The target is an EVE domain-containing protein.

Target sequence: MADWIYILNPHRDVLDQEPCDKEKILGLAQEDPEAEFWLSRRNRMVPGDRVWFFFTSPDAAIAAVGEVDEEPRVDPDDPDVSYLVPVTLLADATKALYRAPVGRDELGLGQVRSVQKVKPAALPVLLARAGL

Starting nanobody sequence: EVQLVESGGGLVQPGGSLRLSCAASGFTFSFYNMGWFRQAPGQEREFVALISWNGRYTDYSDSAKGRFTISRDNAKNTVYLQMNSLKPEDTGVYFCAAIFLTIGDDEKGKNSYWGQGTQVTVSS

Predicted starting complex, target first:
């Protein structure tokens, strides 16, 4: 099992035709504790891995977390398809992170890539803040 | 071309049952959450039932719980709504919907697809 940071930019990223900010993700967690959605960017994520969502400016913090449900899939109907990763929100952990986000400095993040592994030193902070 | 075609509607007496089907084509059905919605004349379209892409999660409106069952057959690209104990309040046009939620900067969430609907009338 691995832990990943997934970067979300609310000025670019969309969920259900709306900006994908931390409030949008919180809304899903509140309305549906088993909310599922697909991620369009991939690394070596596999089922059981956790995905920690880092929202860029103005938040600059992790405020949501989910789990990879099943093997990533390629959509055969899209000739340029990147892999799609099915994820379920960890609803209670996401609510906890919304109330107390984990900022850039707490994570020891330098330059942030779109999908990267959580550094070992940062994982305890994330787990404690999420109540995991 | 994307198509969602509902069938199985009709006239039924109170207390009766109907089974709606929605046949899908033109997209990869197994990526999509599927739902049933209904609309009575002069009212807004309302949620009835939802089933996740892999069939593991279902959700129902308060009025549907205990009486309706959503299911899917990914081999046949079809979603079903079994409606039991029907009441006059269930009268309306029932729409099938396909919903694919995606997050990412390179891909917007895909739009919902909707069928044209099938009429259900519950009357003496």
């Amino acid at each position: 099992m691995a832990d990943w940071i997934y970067i979300l930019n609310p000025h670019r990223d969309v969920l259900d035709q709306e900006p994908c900010d931390k409030e949008k993700i919180l809304g899903l967690a509140q309305e549906d504790p088993e909310a599922e959605f697909w991620l369009s960017r991939r690394n070596r994520m596999v089922p059981g891995d956790r995905v920690w969502f880092f929202f860029t400016s103005p938040d600059a913090a992790i405020a949501a977390v989910g789990e990879v449900d099943e093997e990533p899939r390629v959509d055969p109907d899209d000739p340029d398809v990147s892999y799609l990763v099915p994820v379920t929100l960890l609803a209670d952990a996401t609510k906890a992170l919304y109330r107390a986000p984990v900022g850039r400095d707490e994570l020891g993040l330098g330059q942030v890539r779109s999908v990267q592994k959580v550094k070992p030193a940062a994982l305890p902070v994330l787990l404690a803040r999420a109540g995991l | 071309e994307v198509q969602l075609v509902e069938s199985g509607g009709g006239l039924v007496q109170p207390g009766g049952s109907l089974r709606l089907s929605c046949a899908a084509s033109g997209f990869t059905f197994s990526f999509y959450n599927m739902g049933w919605f209904r609309q009575a004349p002069g009212q807004e379209r309302e949620f009835v039932a939802l089933i996740s892409w892999n069939g593991r999660y279902t959700d129902y409106s308060d009025s549907a719980k205990g009486r309706f069952t959503i299911s899917r057959d990914n081999a046949k690209n079809t979603v079903y709504l079994q409606m039991n104990s029907l009441k006059p309040e269930d009268t309306g046009v029932y729409f099938c919907a396909a919903i694919f939620l995606t997050i990412g900067d390179d891909e917007k969430g895909k739009n919902s697809y909707w069928g044209q609907g099938t009429q259900v009338t519950v009357s003496s």

All structures and binding outcomes here are computed predictions, and none has been measured.

The first variant changes tryptophan 53 to leucine in the binder's CDR2 loop (numbering is sequential along each chain). It scores about level with the starting design, which remains the reference. Trp53 hydrogen-bonds to target Glu36 and lies against target Trp38, Glu70, Arg73 and Pro86. The smaller leucine retains only Glu36 and Trp38, but binder Asn33 and Ser52 gain hydrogen bonds to Glu36, which may compensate.

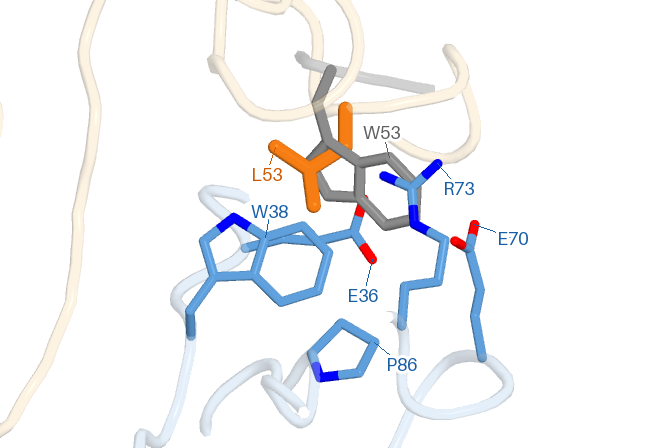
Tryptophan 53 (old side chain, gray) to leucine (new, orange), with target Glu36, Trp38, Glu70, Arg73 and Pro86 in blue. Here and below, any dashes link polar atoms that lie close in one sampled model; some don't hold up in repeat predictions, and the text doesn't count them.

Tyrosine 57 to asparagine in CDR2, together with aspartate 106 to proline in CDR3, is predicted to improve binding. Tyr57 rests on target Glu34, whereas asparagine only grazes it and nearby Glu36. Asp106 has no stable partner, while proline settles against target Val14 and may also stiffen the loop. Either edit could be responsible, and both enter the reference.

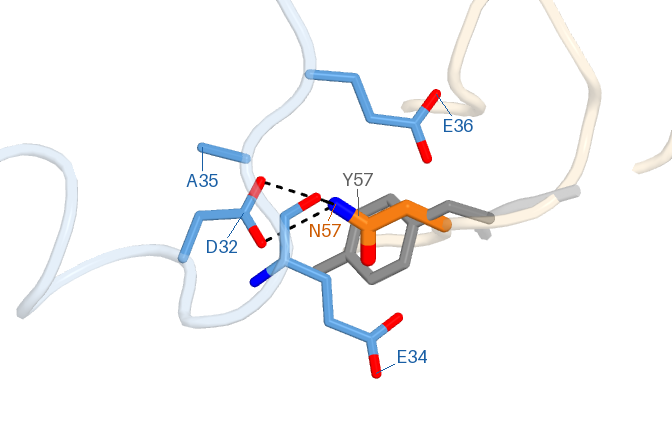
Tyrosine 57 to asparagine, with target Asp32, Glu34, Ala35 and Glu36.

Glycine 109 to alanine, in CDR3, outperforms the reference in silico and is carried forward. Glycine makes no lasting contact, and alanine only brushes target Val14 and Gln17, while binder Thr28 loses its hydrogen bonding to target Asp77. These contacts do not explain the gain, though alanine may help by limiting the loop's flexibility.

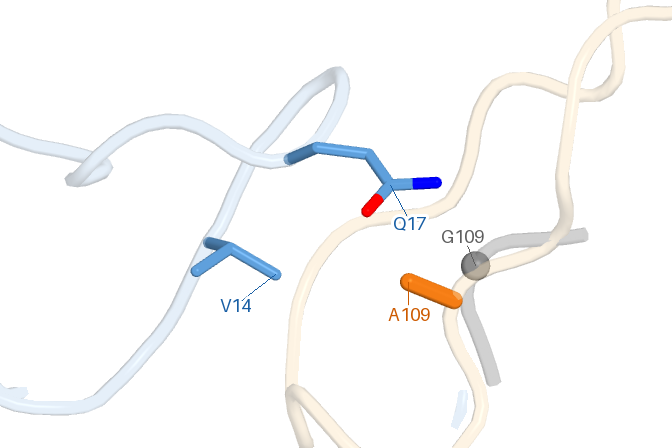
Glycine 109 to alanine, beside target Val14 and Gln17.

The next variant combines tryptophan 53 to phenylalanine with asparagine 57 to tyrosine, and it scores below the reference. Phe53 still touches target Trp38 and Pro86 but no longer reaches Glu70, and Tyr57 gains a hydrogen bond to target Asp32. Both positions give up hydrogen bonds to target Glu36. That is a plausible cost, but the result cannot be assigned to either edit, and neither is kept.

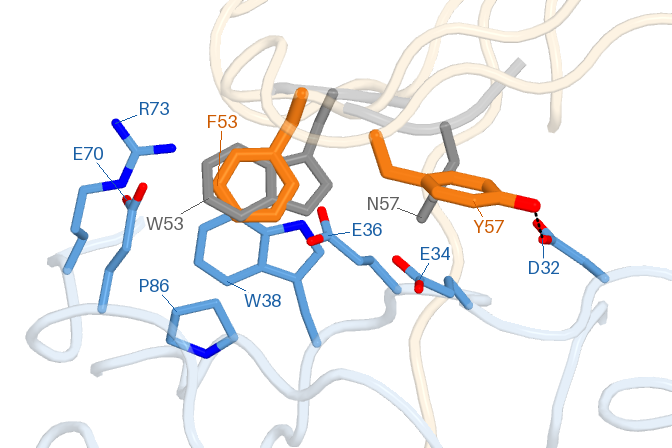
Tryptophan 53 to phenylalanine and asparagine 57 to tyrosine, with target residues including Asp32, Glu36, Trp38 and Glu70.

With arginine 56 to tyrosine, in CDR2, predicted binding is far weaker. Arg56 only skims target Asp69 in the reference, although it forms a salt bridge with target Glu70 in the starting design. A positive charge may suit this acidic patch better than a bulky neutral ring. The variant cannot be placed reliably on the target, however, so its contacts are unknown.

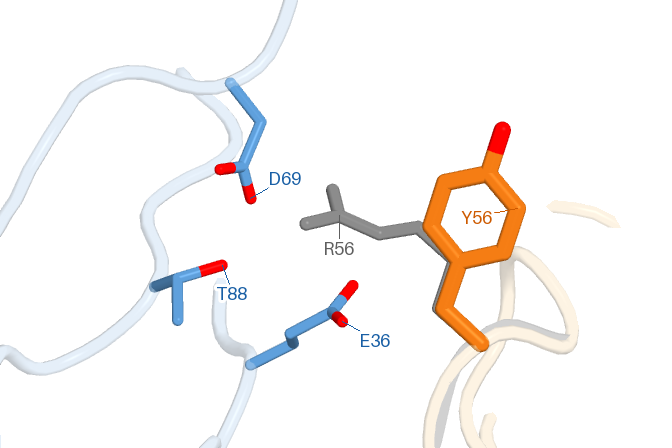
Arginine 56 to tyrosine, overlaid on the reference pose near target Glu36, Asp69 and Thr88.

In CDR1, threonine 28 to tyrosine leaves predicted binding essentially unchanged. Either side chain leans on target Pro76, and the larger ring finds no additional partner. Threonine stays.

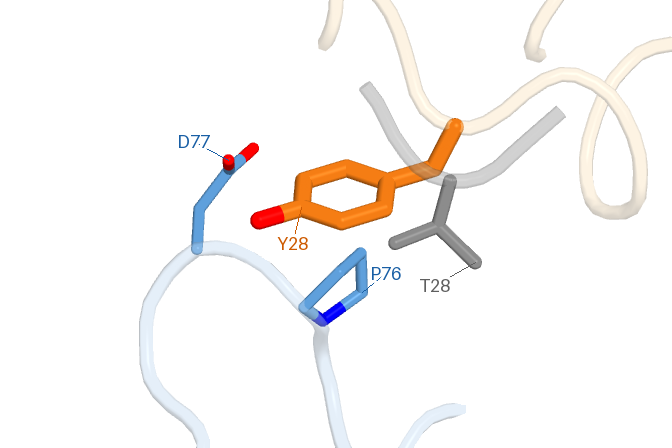
Threonine 28 to tyrosine, with target Pro76 and Asp77.

Serine 30 to arginine in CDR1, paired with isoleucine 103 to leucine in CDR3, scores on a par with the reference and is not adopted. Ser30 hardly meets target Arg73, and arginine brings a like charge close to it. Leu103 preserves isoleucine's hydrophobic contacts with target Leu8, Leu15, Cys20, Phe37 and Leu39 and adds target Phe53. Its backbone remains paired with target Trp38 and Ser40. The pocket seems to accept either aliphatic side chain, although opposing effects of the edits could cancel.

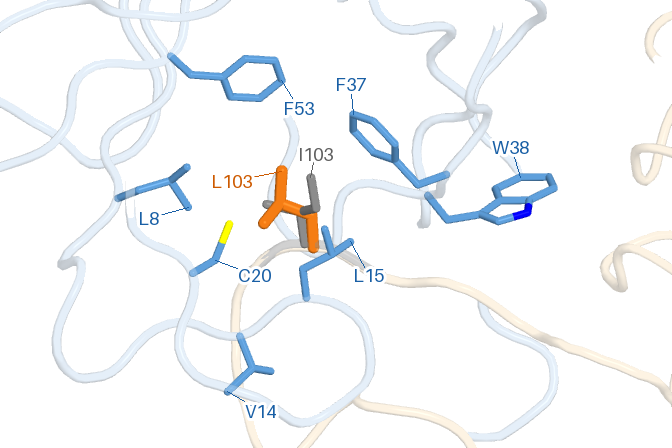
Isoleucine 103 to leucine, among target residues including Leu8, Leu15, Cys20, Phe37 and Phe53.

Threonine 28 to tryptophan is neither favored nor disfavored by the calculation. The indole keeps threonine's contact with target Pro76 and adds a hydrogen bond to target Asp77. That bond may simply replace one to water, for little net gain. The reference stands.

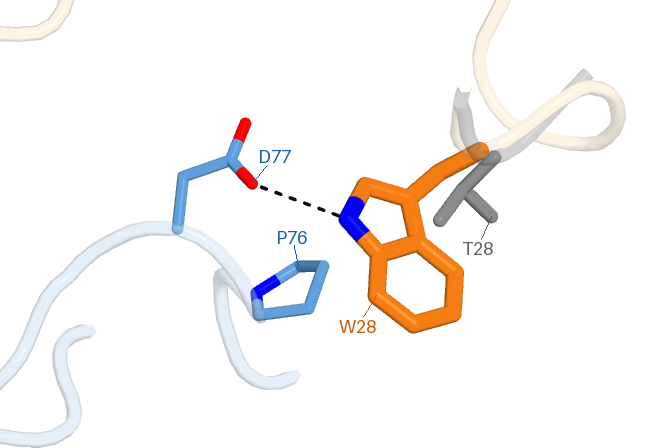
Threonine 28 to tryptophan, with target Pro76 and Asp77.

Lysine 110 to asparagine, in CDR3, is predicted to impair binding. Lysine forms a salt bridge with target Asp75, whereas the shorter, neutral asparagine hydrogen-bonds to the backbone of target Asp16. Binder Lys108 also loses its salt bridge to target Asp78. The new bond probably cannot replace this attraction to the target's acidic loop, and lysine is retained.

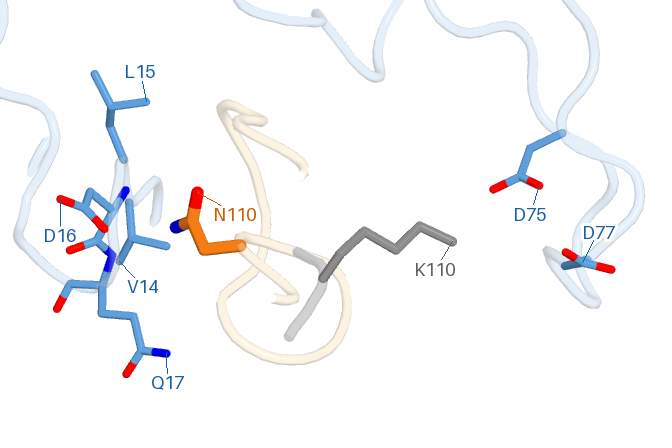
Lysine 110 to asparagine, with target residues including Asp16, Gln17, Asp75 and Asp77.

Changing glycine 104 to serine in CDR3 gives stronger predicted binding, and this variant becomes the reference. Both residues make the same main-chain hydrogen bond with target Val14, so the contacts offer no clear reason. Serine allows fewer backbone conformations and may help hold the loop in its bound shape.

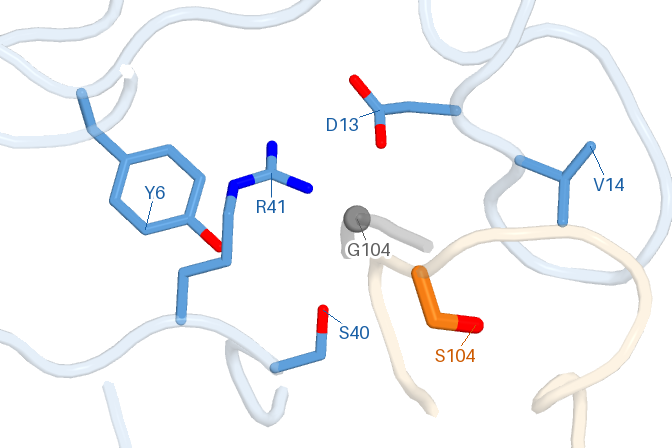
Glycine 104 to serine, with target Tyr6, Asp13, Val14, Ser40 and Arg41.

Threonine 28 to phenylalanine underperforms in silico. Like threonine, the ring sits against target Pro76, leaving the decline unexplained by contacts. Size alone is an unlikely cause, since tyrosine and tryptophan are tolerated in the preceding reference. Those residues and threonine all carry a polar group, which may matter here.

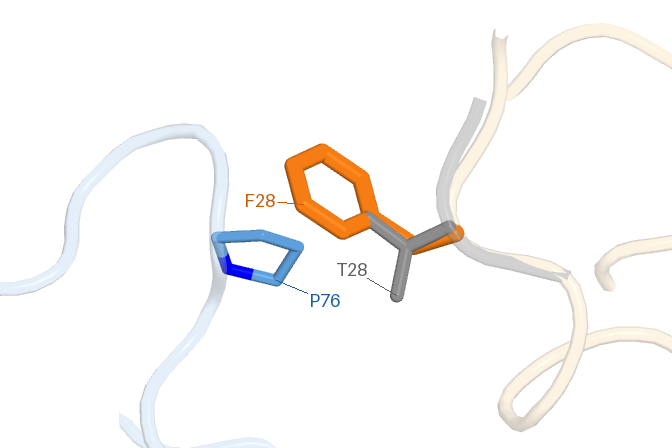
Threonine 28 to phenylalanine, beside target Pro76.

The calculation disfavors phenylalanine 31 to leucine, in CDR1. Phe31 spans target Trp38, Arg73, Pro76 and Leu84. Leucine keeps Trp38 and Leu84, including a backbone hydrogen bond to Trp38, but loses Arg73 and Pro76. Binder Thr28 and Thr102 gain hydrogen bonds, yet these apparently do not make up for the broad aromatic face.

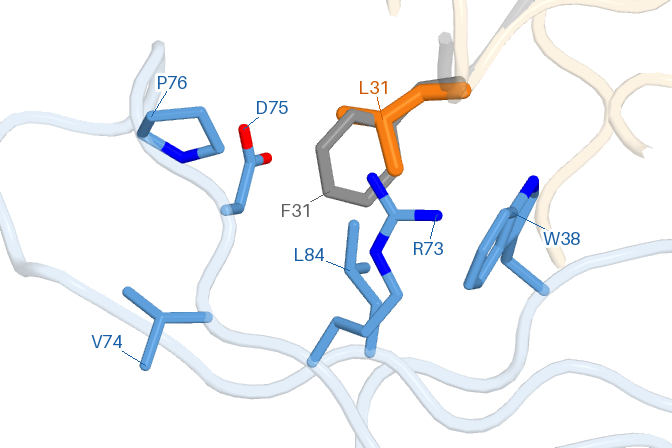
Phenylalanine 31 to leucine, with target residues including Trp38, Arg73, Pro76 and Leu84.

A variant with lysine 110 to arginine scores below the reference. Here Lys110 forms salt bridges with target Asp75 and Asp77 and a backbone hydrogen bond to target Gln17. Arginine preserves the salt bridges but loses the link to Gln17. Charge alone therefore seems insufficient, and the slimmer lysine may fit better between these target loops.

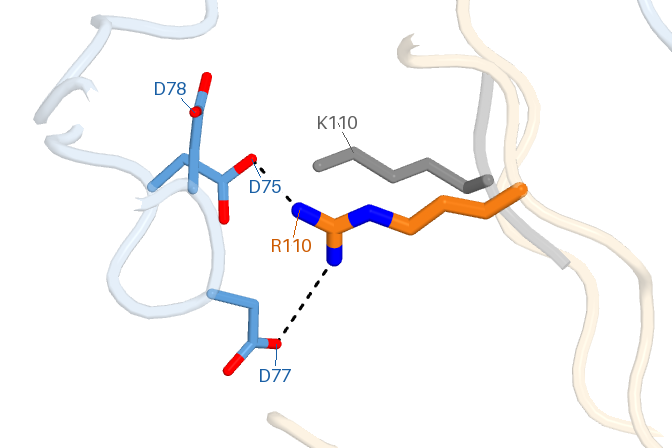
Lysine 110 to arginine, with target Asp75, Asp77 and Asp78.

Predicted binding is weaker when phenylalanine 31 to leucine accompanies serine 104 to glycine. Leu31 again fails to reach target Arg73 and Pro76, while Gly104 keeps the backbone bond to target Val14. The result agrees with the single edits at these positions, which favor phenylalanine and serine, and both residues stay.

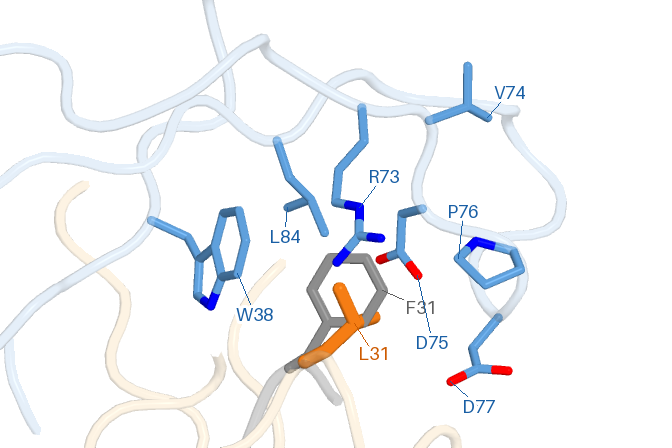
Phenylalanine 31 to leucine in the paired variant, with target residues including Trp38, Arg73, Pro76 and Leu84.

Serine 30 to tyrosine, combined with lysine 110 to serine, scores far below the reference. Where Ser30 scarcely reaches the target, tyrosine lies against target Trp38 and Arg73 and hydrogen-bonds to Glu70 and Arg73. Ser110, however, loses the salt bridges to target Asp75 and Asp77, and binder Asn54 loses its bond to target Glu70. The other edits at position 110 suggest that removing lysine contributes, but the effect of Tyr30 is not isolated.

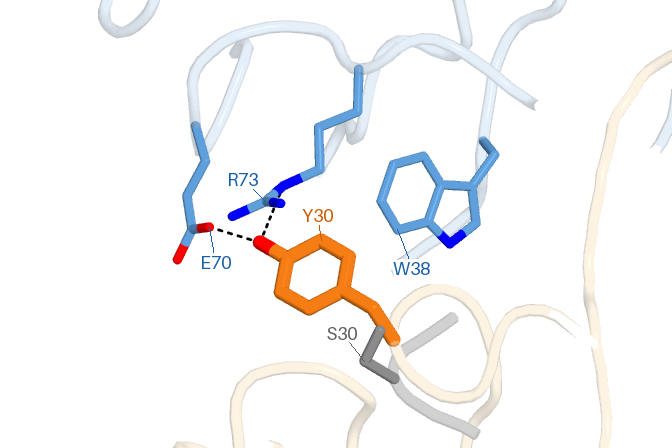
Serine 30 to tyrosine, with target Trp38, Glu70 and Arg73.

Arginine 56 to serine with serine 104 to threonine is predicted to impair binding. In this reference Arg56 forms a salt bridge with target Glu70, while serine makes only glancing contact with target Glu36. Thr104 keeps the backbone bond to target Val14 and adds a hydrogen bond to target Ser40. The lost charge is a plausible cause, consistent with the tyrosine edit at position 56, although threonine could also contribute.

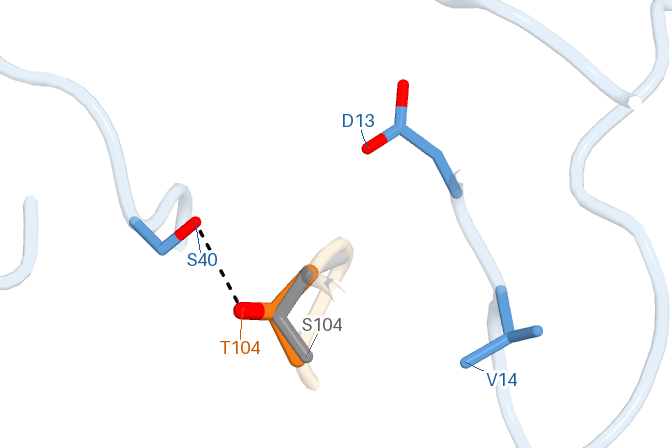
Serine 104 to threonine, with target Asp13, Val14 and Ser40.

The best design overall carries tyrosine 57 to asparagine, glycine 104 to serine, aspartate 106 to proline and glycine 109 to alanine. It scores far above the starting design, and its interface is predicted with moderate confidence.

Final nanobody sequence: EVQLVESGGGLVQPGGSLRLSCAASGFTFSFYNMGWFRQAPGQEREFVALISWNGRNTDYSDSAKGRFTISRDNAKNTVYLQMNSLKPEDTGVYFCAAIFLTISDPEKAKNSYWGQGTQVTVSS

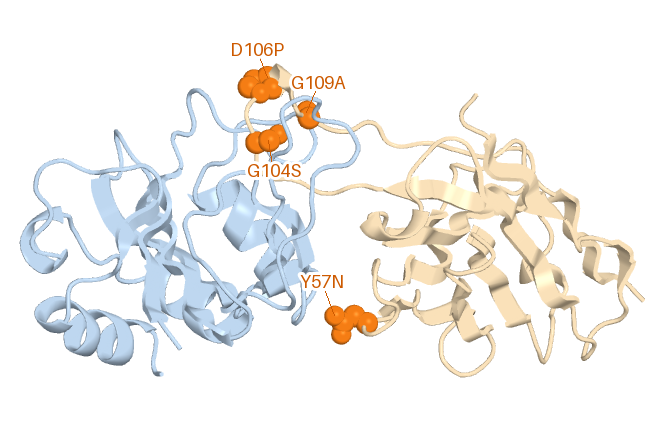
The whole final complex, with the target in pale blue, the binder in pale orange and side chains that differ from the start as orange spheres.

Against this target, the predictions favor a binder whose CDR3 backbone pairs with target Trp38, Ser40 and Val14, while aliphatic side chains at binder positions 101 and 103 cover the hydrophobic patch around target Leu15 and Phe37. Binder Phe31, Trp53 and Phe100 surround target Trp38. The aromatic ring is preferred at 31, whereas leucine is tolerated at 53. The favored CDR3 also has serine at 104 and alanine at 109, while binder Pro106 and Asn57 are supported only as a pair.

Around this core, the predictions favor positive residues facing the target's acids: lysine specifically at binder position 110, toward target Asp75 and Asp77, and arginine at 56, near target Glu70. They argue against replacing either one, shrinking Phe31 to leucine or returning glycine to 104 or 109. Aromatic side chains at binder position 28 bring no predicted benefit, and phenylalanine there is disfavored.